The starting design was a 69-residue minibinder modelled against a tyrosine specific protein phosphatases domain-containing protein from Actinomycetota. Its second and third helices lay across a site formed by target loops and parts of several helices.

Target sequence: MSAWFDAYGCDPVREGLVVGAVPRDADDVAVLRSLGVTRVVCLVADEEYGSGDRRAVEAAYDAAGIAEDRVPSEDFGRLPAATLEASSALVADALAAGGTVYLHCRAGWQRSVVTAAAVVGRTTGEAPAEALAVVRSARRDACPLPHQVEDLEAWWAGRSGPGRATDRPV

Starting binder sequence: MEREYGEEVTEEEREELKEIVRAGKRKGMSANELIDAYFFASKAAYPESSPSAFSADLYEIMKLYKELP

Folding the sequences together gives this model.
């Protein structure tokens, strides 16, 4: 495992959902495989990868039989509602199909934490503060930025109510 | 206890981070290389601290990297 992946780590947040840092080589991907990961939802933008790292990780996913979906976002940046909807839907659909999903950004503290909170909100109906608390209790290093929490709140509000297990009238 | 993060660095801390950013740029480091170097140095200095203890510093470094020449 790379020093990066060891230092930033990854944590199970819910059954079948693991959140963490960007895998950088085949040894990191082997850790994901050992956790039973079959799908990855990657929030990392192309410019965040070092020269050759993207190709190495893609080859390792292929060799391990891991499917990857990418929904790139800006490091330390905003998470537009469309981005949160797309990424959280991919994770939620894979979990509903019974898969083990690795959701990650660069460090696994910010973008992927907020996206995981969106996944929790979709499945339980918990509002952003409660959903974030669930994620932070499992990934103690979670430290989303205030503007990213605002983005989660905006995404939640824009869903027009039925973000809970119990539906609300439109 | 709530560990909400993205809390602001002090003006004094910001001035210290400016010098760190300037030094990193003089060495030809990318923003991400500098952030990683700062994190690993911080973790070595404070091995019991979670990464969340440094998140405000890292965000400030990213902002300063974009602002400074």

On binder helix 2, Asp36 formed a salt bridge with target Arg106 and a hydrogen bond with target Tyr8, while Phe39 rested against target Tyr8 and Trp109. Binder Ile35, Leu58, Tyr59 and Met62 gathered around target Phe76, and binder Lys66 paired with target Glu74. From a loop, binder Tyr5 reached target Arg136 and Cys143. All structures and outcomes described here are computational predictions, untested by experiment.

## Design 1: Met62Ile

Met62Ile ranked worse than the starting design. The methionine, on helix 3, had lain against target Phe76, and the variant could not be placed reliably on the target. A flexible side chain may fit that ring better than a shorter, branched one. Met62 was retained.

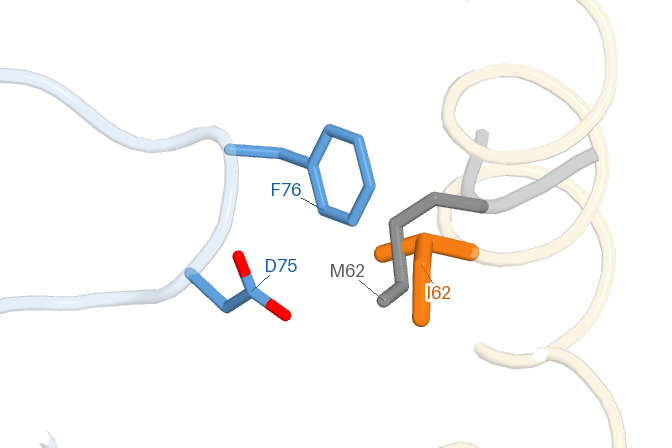
Met62Ile beside target Asp75 and Phe76, with the old side chain in gray, the new one in orange and target residues in blue. Only one of the repeated predictions is pictured each time, with dashes for its possible hydrogen bonds; the text follows the consensus of the predictions, so the two can differ.

## Design 2: Leu58Gln

Leu58Gln was predicted to be advantageous and became the best design so far. On helix 3, leucine had offered only nonpolar contact with target Phe76 and Trp109. Glutamine still touched target Phe76 and added a hydrogen bond to target Tyr8, suggesting that this aromatic patch has room for a polar partner. Elsewhere, binder Asp36 gained a salt bridge with target Arg24.

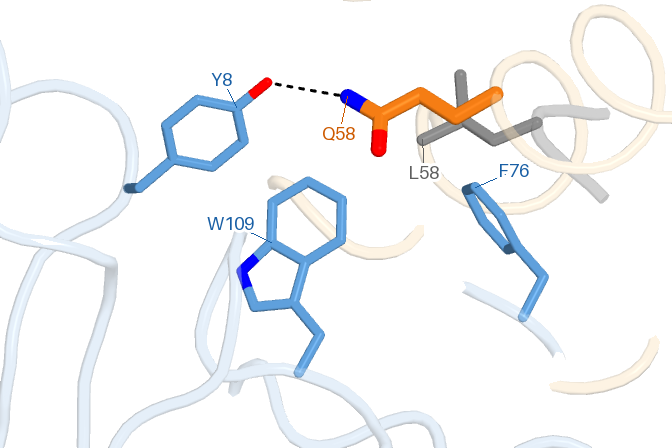
Leu58Gln among target Tyr8, Phe76 and Trp109.

## Design 3: Ser50Arg

Ser50Arg ranked better and was carried forward with Gln58. Serine, in the loop before helix 3, had made no consistent contact. Arginine reached the backbone of target Arg140 with a hydrogen bond and formed a salt bridge with target Asp141, to which binder Ser52 now also hydrogen-bonded. These gains apparently outweighed the cost of bringing two positive arginines together.

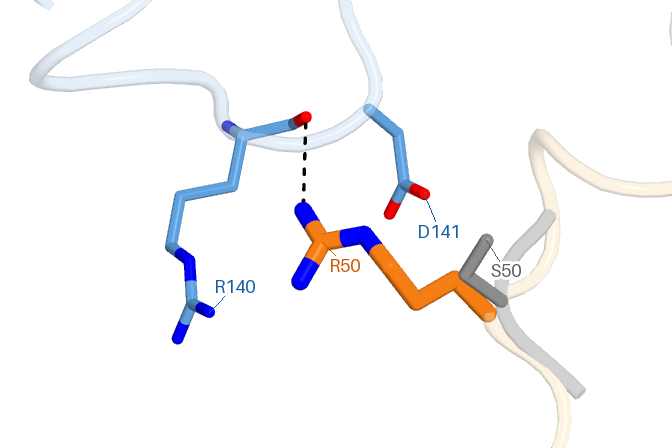
Ser50Arg next to target Arg140 and Asp141.

## Design 4: Ser52Thr/Ser55Met

The helix 3 pair Ser52Thr/Ser55Met was predicted to be very harmful. Threonine touched target Trp109 and Asp141 but lost the hydrogen bonds serine had made to the aspartate, despite having its own hydroxyl. Methionine kept contact with target Trp109 and added Cys143, while binder Phe39 came away from that tryptophan. Extra bulk may have disturbed the fit, though neither substitution can be blamed alone.

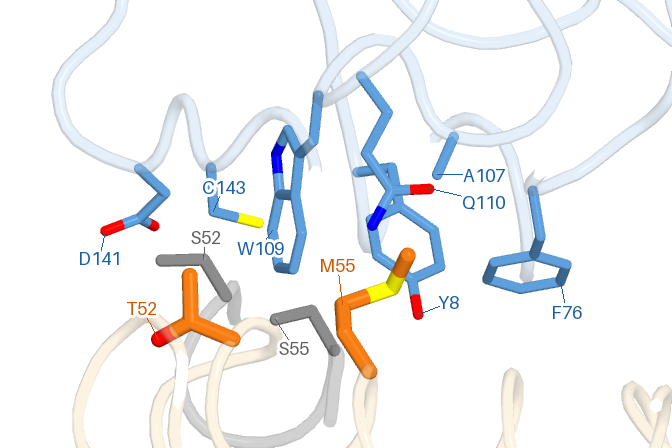
Ser52Thr/Ser55Met with surrounding target residues, including Trp109, Asp141 and Cys143.

## Design 5: Phe39Trp/Phe40Asn

Phe39Trp/Phe40Asn ranked far worse than the best design so far. Between them, these helix 2 phenylalanines had covered target Trp4, Ala7, Tyr8 and Trp109. Enlarging one ring and replacing the other with a small amide plausibly spoiled this hydrophobic fit, but the modelled complex was too uncertain to show how.

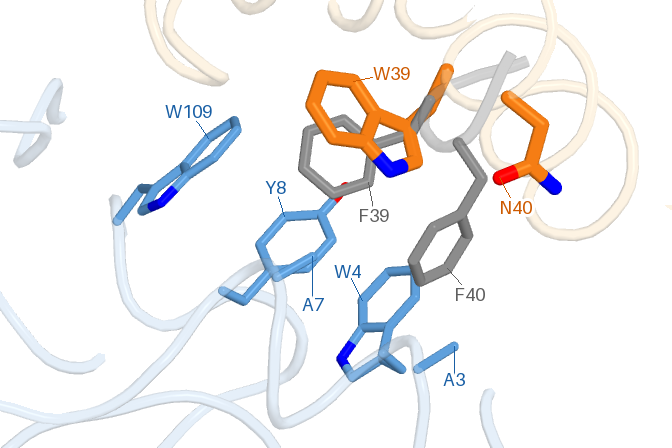
Phe39Trp/Phe40Asn near target Ala3, Trp4, Ala7, Tyr8 and Trp109.

## Design 6: Phe40Val/Gln58Val

Phe40Val/Gln58Val was expected to hurt severely, and it yielded no dependable arrangement on the target. Valine has less reach than the ring that had met target Trp4 and Ala7, and its side chain cannot reproduce glutamine's hydrogen bond to target Tyr8. Either loss could have mattered.

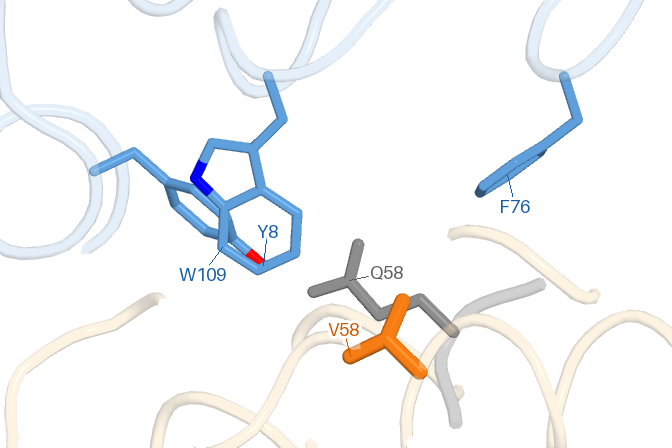
Gln58Val shown with target Tyr8, Phe76 and Trp109.

## Design 7: Tyr5Phe/Phe40Tyr

Tyr5Phe/Phe40Tyr was predicted to be highly damaging. Without its hydroxyl, binder residue 5 lost a hydrogen bond to the backbone of target Pro144 and no longer stayed against the target. With an added hydroxyl, residue 40 moved from target Trp4 and Ala7 to Ala3. Seemingly conservative exchanges thus altered separate parts of the interface, and their costs could not be told apart.

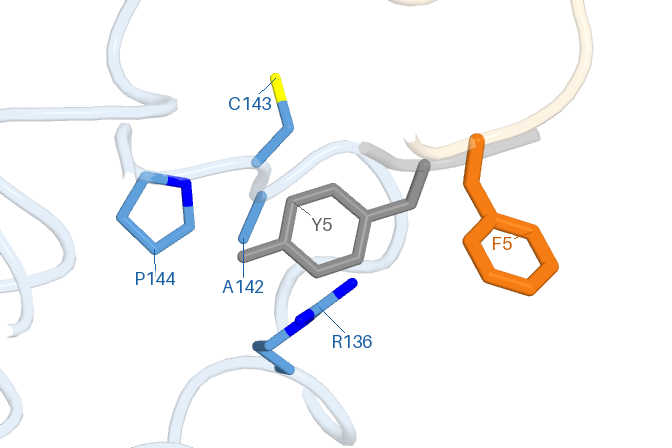
Tyr5Phe beside target Arg136, Ala142, Cys143 and Pro144.

## Design 8: Asp36Glu

Asp36Glu, on helix 2, ranked far worse. Glutamate preserved the salt bridge to target Arg106 and the hydrogen bond to target Tyr8, but leaned on that tyrosine instead of target Trp4. Farther away, binder Asn32 lost its hydrogen bond to the backbone of target Glu48, and binder Lys43 left target Ala7. Accommodating an extra methylene may have strained the wider interface.

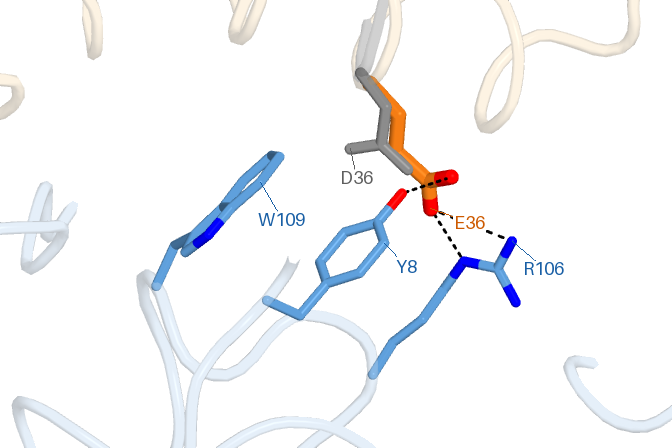
Asp36Glu with target Tyr8, Arg106 and Trp109, the old binder superimposed on the new pose.

## Design 9: Phe39His

Phe39His was predicted to be strongly harmful. Histidine still met target Ala7, Tyr8 and Trp109, and even hydrogen-bonded to the alanine's backbone. However, among other rearrangements, binder Arg50 lost its salt bridge with target Asp141. The local contacts do not explain so large a decline, although a smaller, more polar ring may suit this hydrophobic surface poorly.

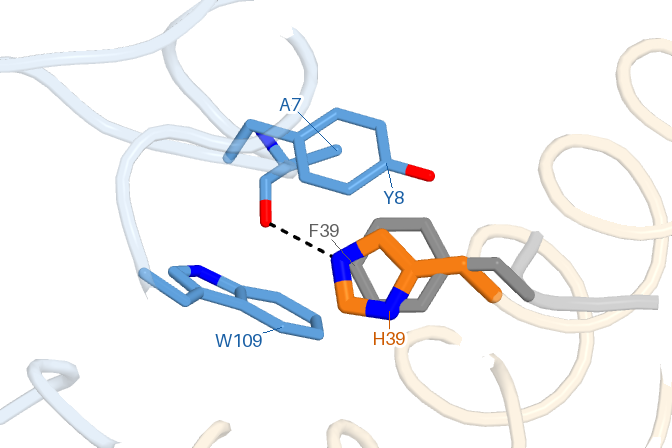
Phe39His against target Ala7, Tyr8 and Trp109.

## Design 10: Arg50Tyr/Gln58Met

With Arg50Tyr/Gln58Met, the design ranked much worse. Tyrosine touched and hydrogen-bonded to target Arg140 but had no charge to pair with target Asp141. Methionine kept contact with target Trp109 while giving up target Phe76 and the hydrogen bond to Tyr8. Each substitution removed a polar interaction that had accompanied an earlier gain, so both may have contributed.

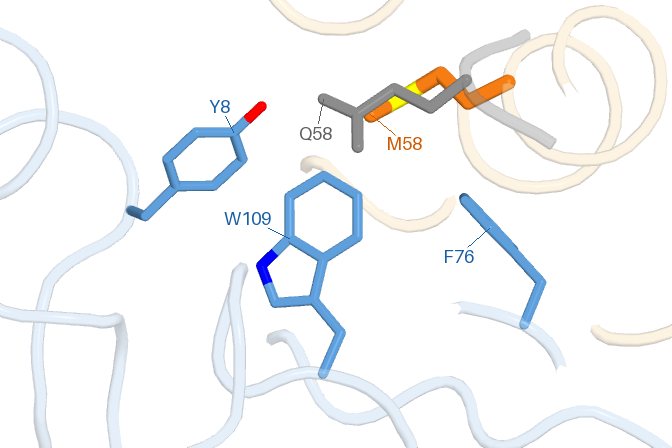
Gln58Met near target Tyr8, Phe76 and Trp109.

## Design 11: Phe39Asn/Tyr59Ala

Phe39Asn/Tyr59Ala was expected to hurt greatly. It removed a ring from each contacting helix: one had lain against target Ala7, Tyr8 and Trp109, the other against target Phe76 and Leu145. No trustworthy placement emerged, so the loss of buried nonpolar surface is only a likely explanation.

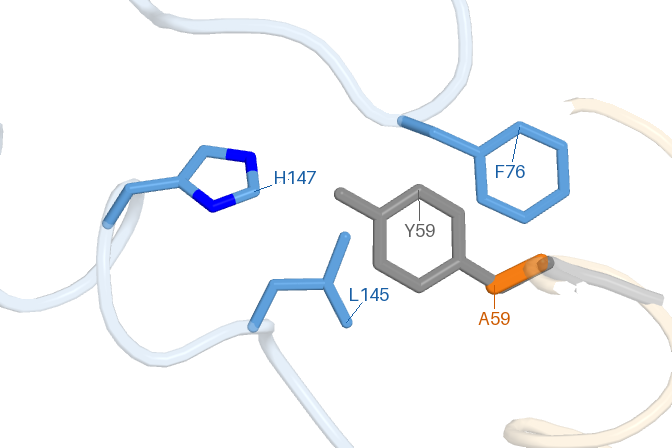
Tyr59Ala with target Phe76, Leu145 and His147, the variant overlaid on the earlier design's pose.

## Design 12: Tyr5His/Gln58Ile

Tyr5His/Gln58Ile was predicted to be very damaging. Histidine made no lasting contact where tyrosine had met target Arg136, Cys143 and Pro144. Isoleucine stayed against target Phe76 and Trp109 but could not hydrogen-bond to target Tyr8. This fits a preference for glutamine at binder position 58, though the loop substitution may share responsibility.

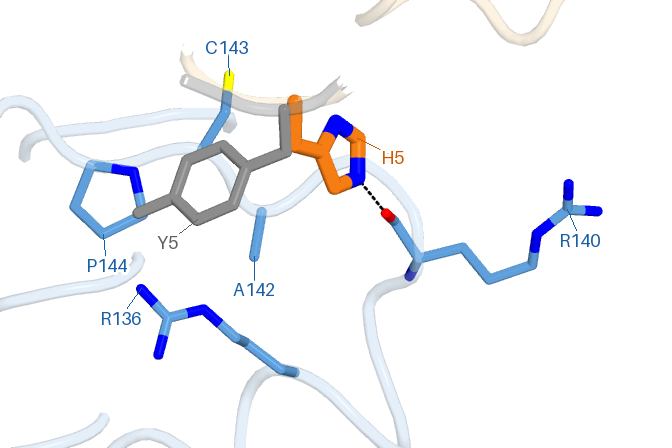
Tyr5His near target residues including Arg136, Cys143 and Pro144.

## Design 13: Gln58Tyr

On its own, Gln58Tyr ranked far worse. Tyrosine contacted target Phe76 and Trp109, but the hydrogen bond to target Tyr8 disappeared. The binder shifted, and its Phe39 lost contact with target Ala7 and Tyr8. The ring was probably too bulky for the space glutamine had occupied.

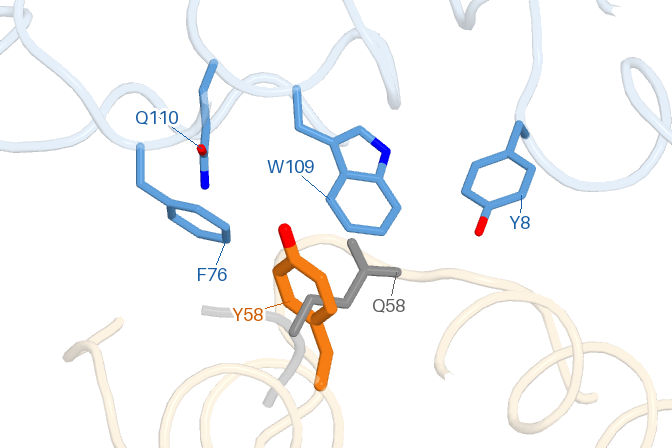
Gln58Tyr among target Tyr8, Phe76, Trp109 and Gln110.

## Design 14: Asn32Gln/Glu67Ala

Asn32Gln/Glu67Ala was predicted to be helpful, and both substitutions joined Arg50 and Gln58 in the best design so far. On helix 2, glutamine traded asparagine's hydrogen bond to the backbone of target Glu48 for one to target Asp75, while resting against target Glu48 and Arg106. Binder Phe40 gained contact with target Ala3, and binder Asp36 lost its hydrogen bond to target Tyr8. Residue 67, on binder helix 3, had no stable target contact before or after. The contacts point toward Gln32, but its contribution was not isolated.

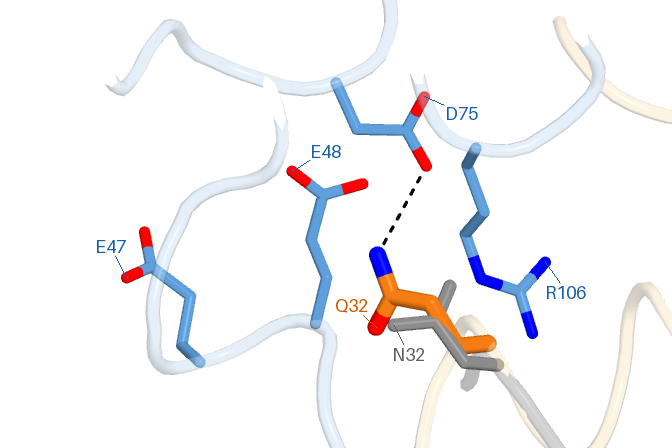
Asn32Gln beside target Glu47, Glu48, Asp75 and Arg106.

## Design 15: Ser52Glu

Ser52Glu ranked far worse than this updated design. Serine had nestled against target Trp109 and Asp141, hydrogen-bonding to the aspartate through both backbone and side chain. Glutamate only grazed target Arg136 and Cys143. A longer, negative side chain is probably a poor neighbor for the target's carboxylate.

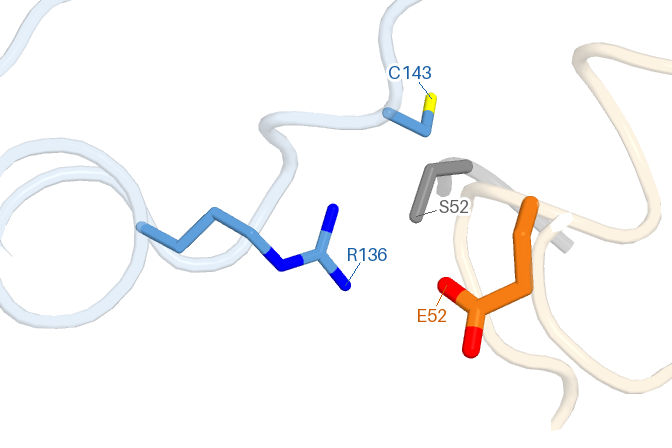
Ser52Glu with target Arg136 and Cys143, the old binder superimposed on the new pose.

## Design 16: Asp36Gly/Ser52Ala

Asp36Gly/Ser52Ala was predicted to be severely harmful. The salt bridge to target Arg106 and the hydrogen bonds to target Asp141 were gone, and the binder sat differently, with glycine merely brushing target Phe76 and alanine target Cys143. Those polar contacts may together have set its orientation, and glycine can also destabilize a helix.

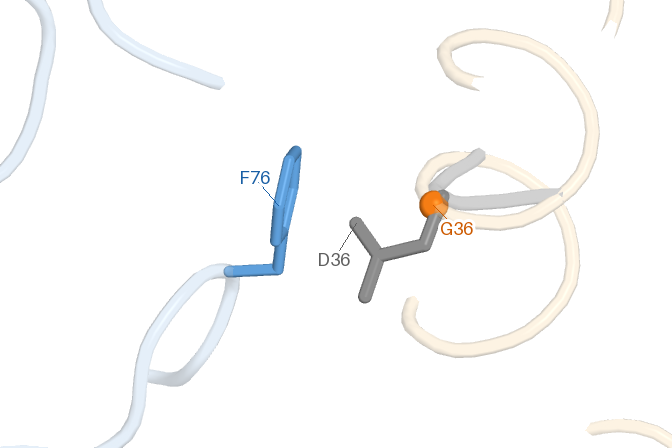
Asp36Gly near target Phe76, with the old binder aligned to the new pose.

## Design 17: Phe40Glu

Phe40Glu was expected to hurt badly. The ring had covered target Ala3, Trp4 and Ala7, whereas glutamate found no regular partner, and neighboring binder Phe39 lost target Ala7 as well. This nonpolar helix face presumably offered a charged group nothing in return for shedding its water.

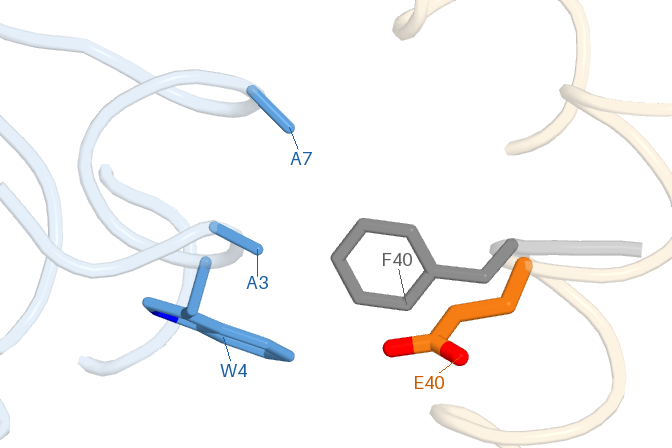
Phe40Glu facing target Ala3, Trp4 and Ala7.

## Design 18: Tyr5Leu

Tyr5Leu was predicted to be tolerated, ranking about the same, and was not carried forward. Leucine remained against target Cys143 and Pro144 without tyrosine's hydrogen bond to the proline backbone or its contact with target Arg136. Nonpolar packing therefore seemed sufficient here. Phenylalanine and histidine had both lost that packing, although each came with a second substitution.

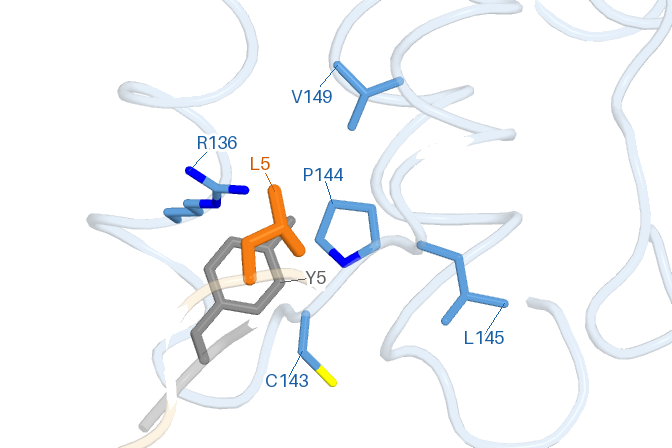
Tyr5Leu with target residues including Arg136, Cys143 and Pro144, the old binder overlaid on the new pose.

## Design 19: Lys43Trp/Arg50Tyr

Lys43Trp/Arg50Tyr ranked much worse. Despite its size, tryptophan on helix 2 reached only target Ala7, as lysine had. Tyrosine lost arginine's contact with target Arg140 and replaced the salt bridge to target Asp141 with a glancing touch. Losing that charge pair may have hurt both designs containing Arg50Tyr, but the substitution was never tried alone.

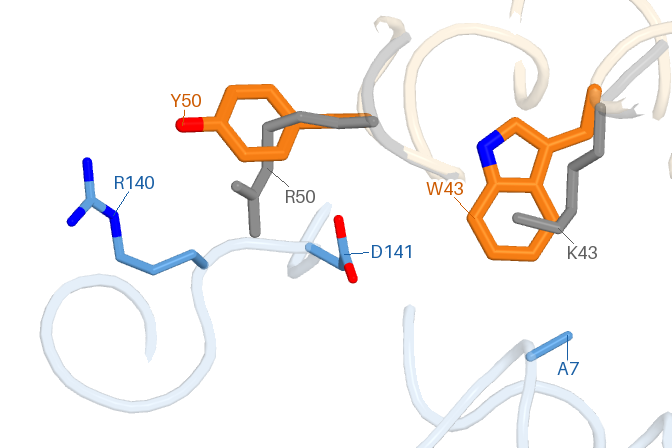
Lys43Trp/Arg50Tyr with target Ala7, Arg140 and Asp141.

## What this target wants from a binder

The best design overall was design 14, which carried Asn32Gln/Ser50Arg/Leu58Gln/Glu67Ala. It ranked far better than the start, and its interface was predicted with confidence.

Final binder sequence: MEREYGEEVTEEEREELKEIVRAGKRKGMSAQELIDAYFFASKAAYPESRPSAFSADQYEIMKLYKALP

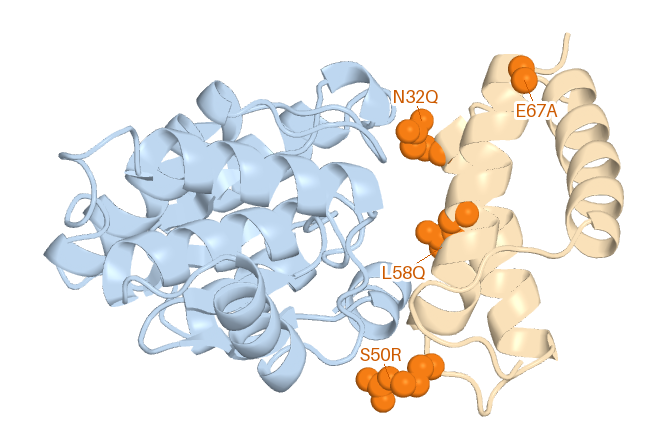
The final complex, with the target in pale blue, the binder in pale orange and side chains that differ from the start as orange spheres.

The predictions favored a hydrophobic center, with binder Phe39 and Phe40 covering target Ala3, Trp4, Ala7, Tyr8 and Trp109, and binder Ile35, Tyr59 and Met62 around target Phe76. Of these, Ile35 was never varied and Tyr59 changed only in a pair. Within this center, binder position 58 did best as glutamine, the only residue tried there that was seen to hydrogen-bond to target Tyr8.

Around the center, they favored polar side chains of matching length and charge: aspartate at binder position 36 for target Arg106, arginine at 50 and a small serine at 52 for target Asp141, and possibly glutamine at 32 for target Asp75. Binder position 5 accepted tyrosine or leucine against target Cys143 and Pro144.

The predictions argued against polar or charged replacements at binder positions 39 and 40, a bulky ring or nonpolar side chain at 58, glutamate at 36 or 52, and isoleucine at 62. Several substitutions that kept their local contacts still fared poorly while disturbing distant ones, so each is best judged across the whole modelled interface.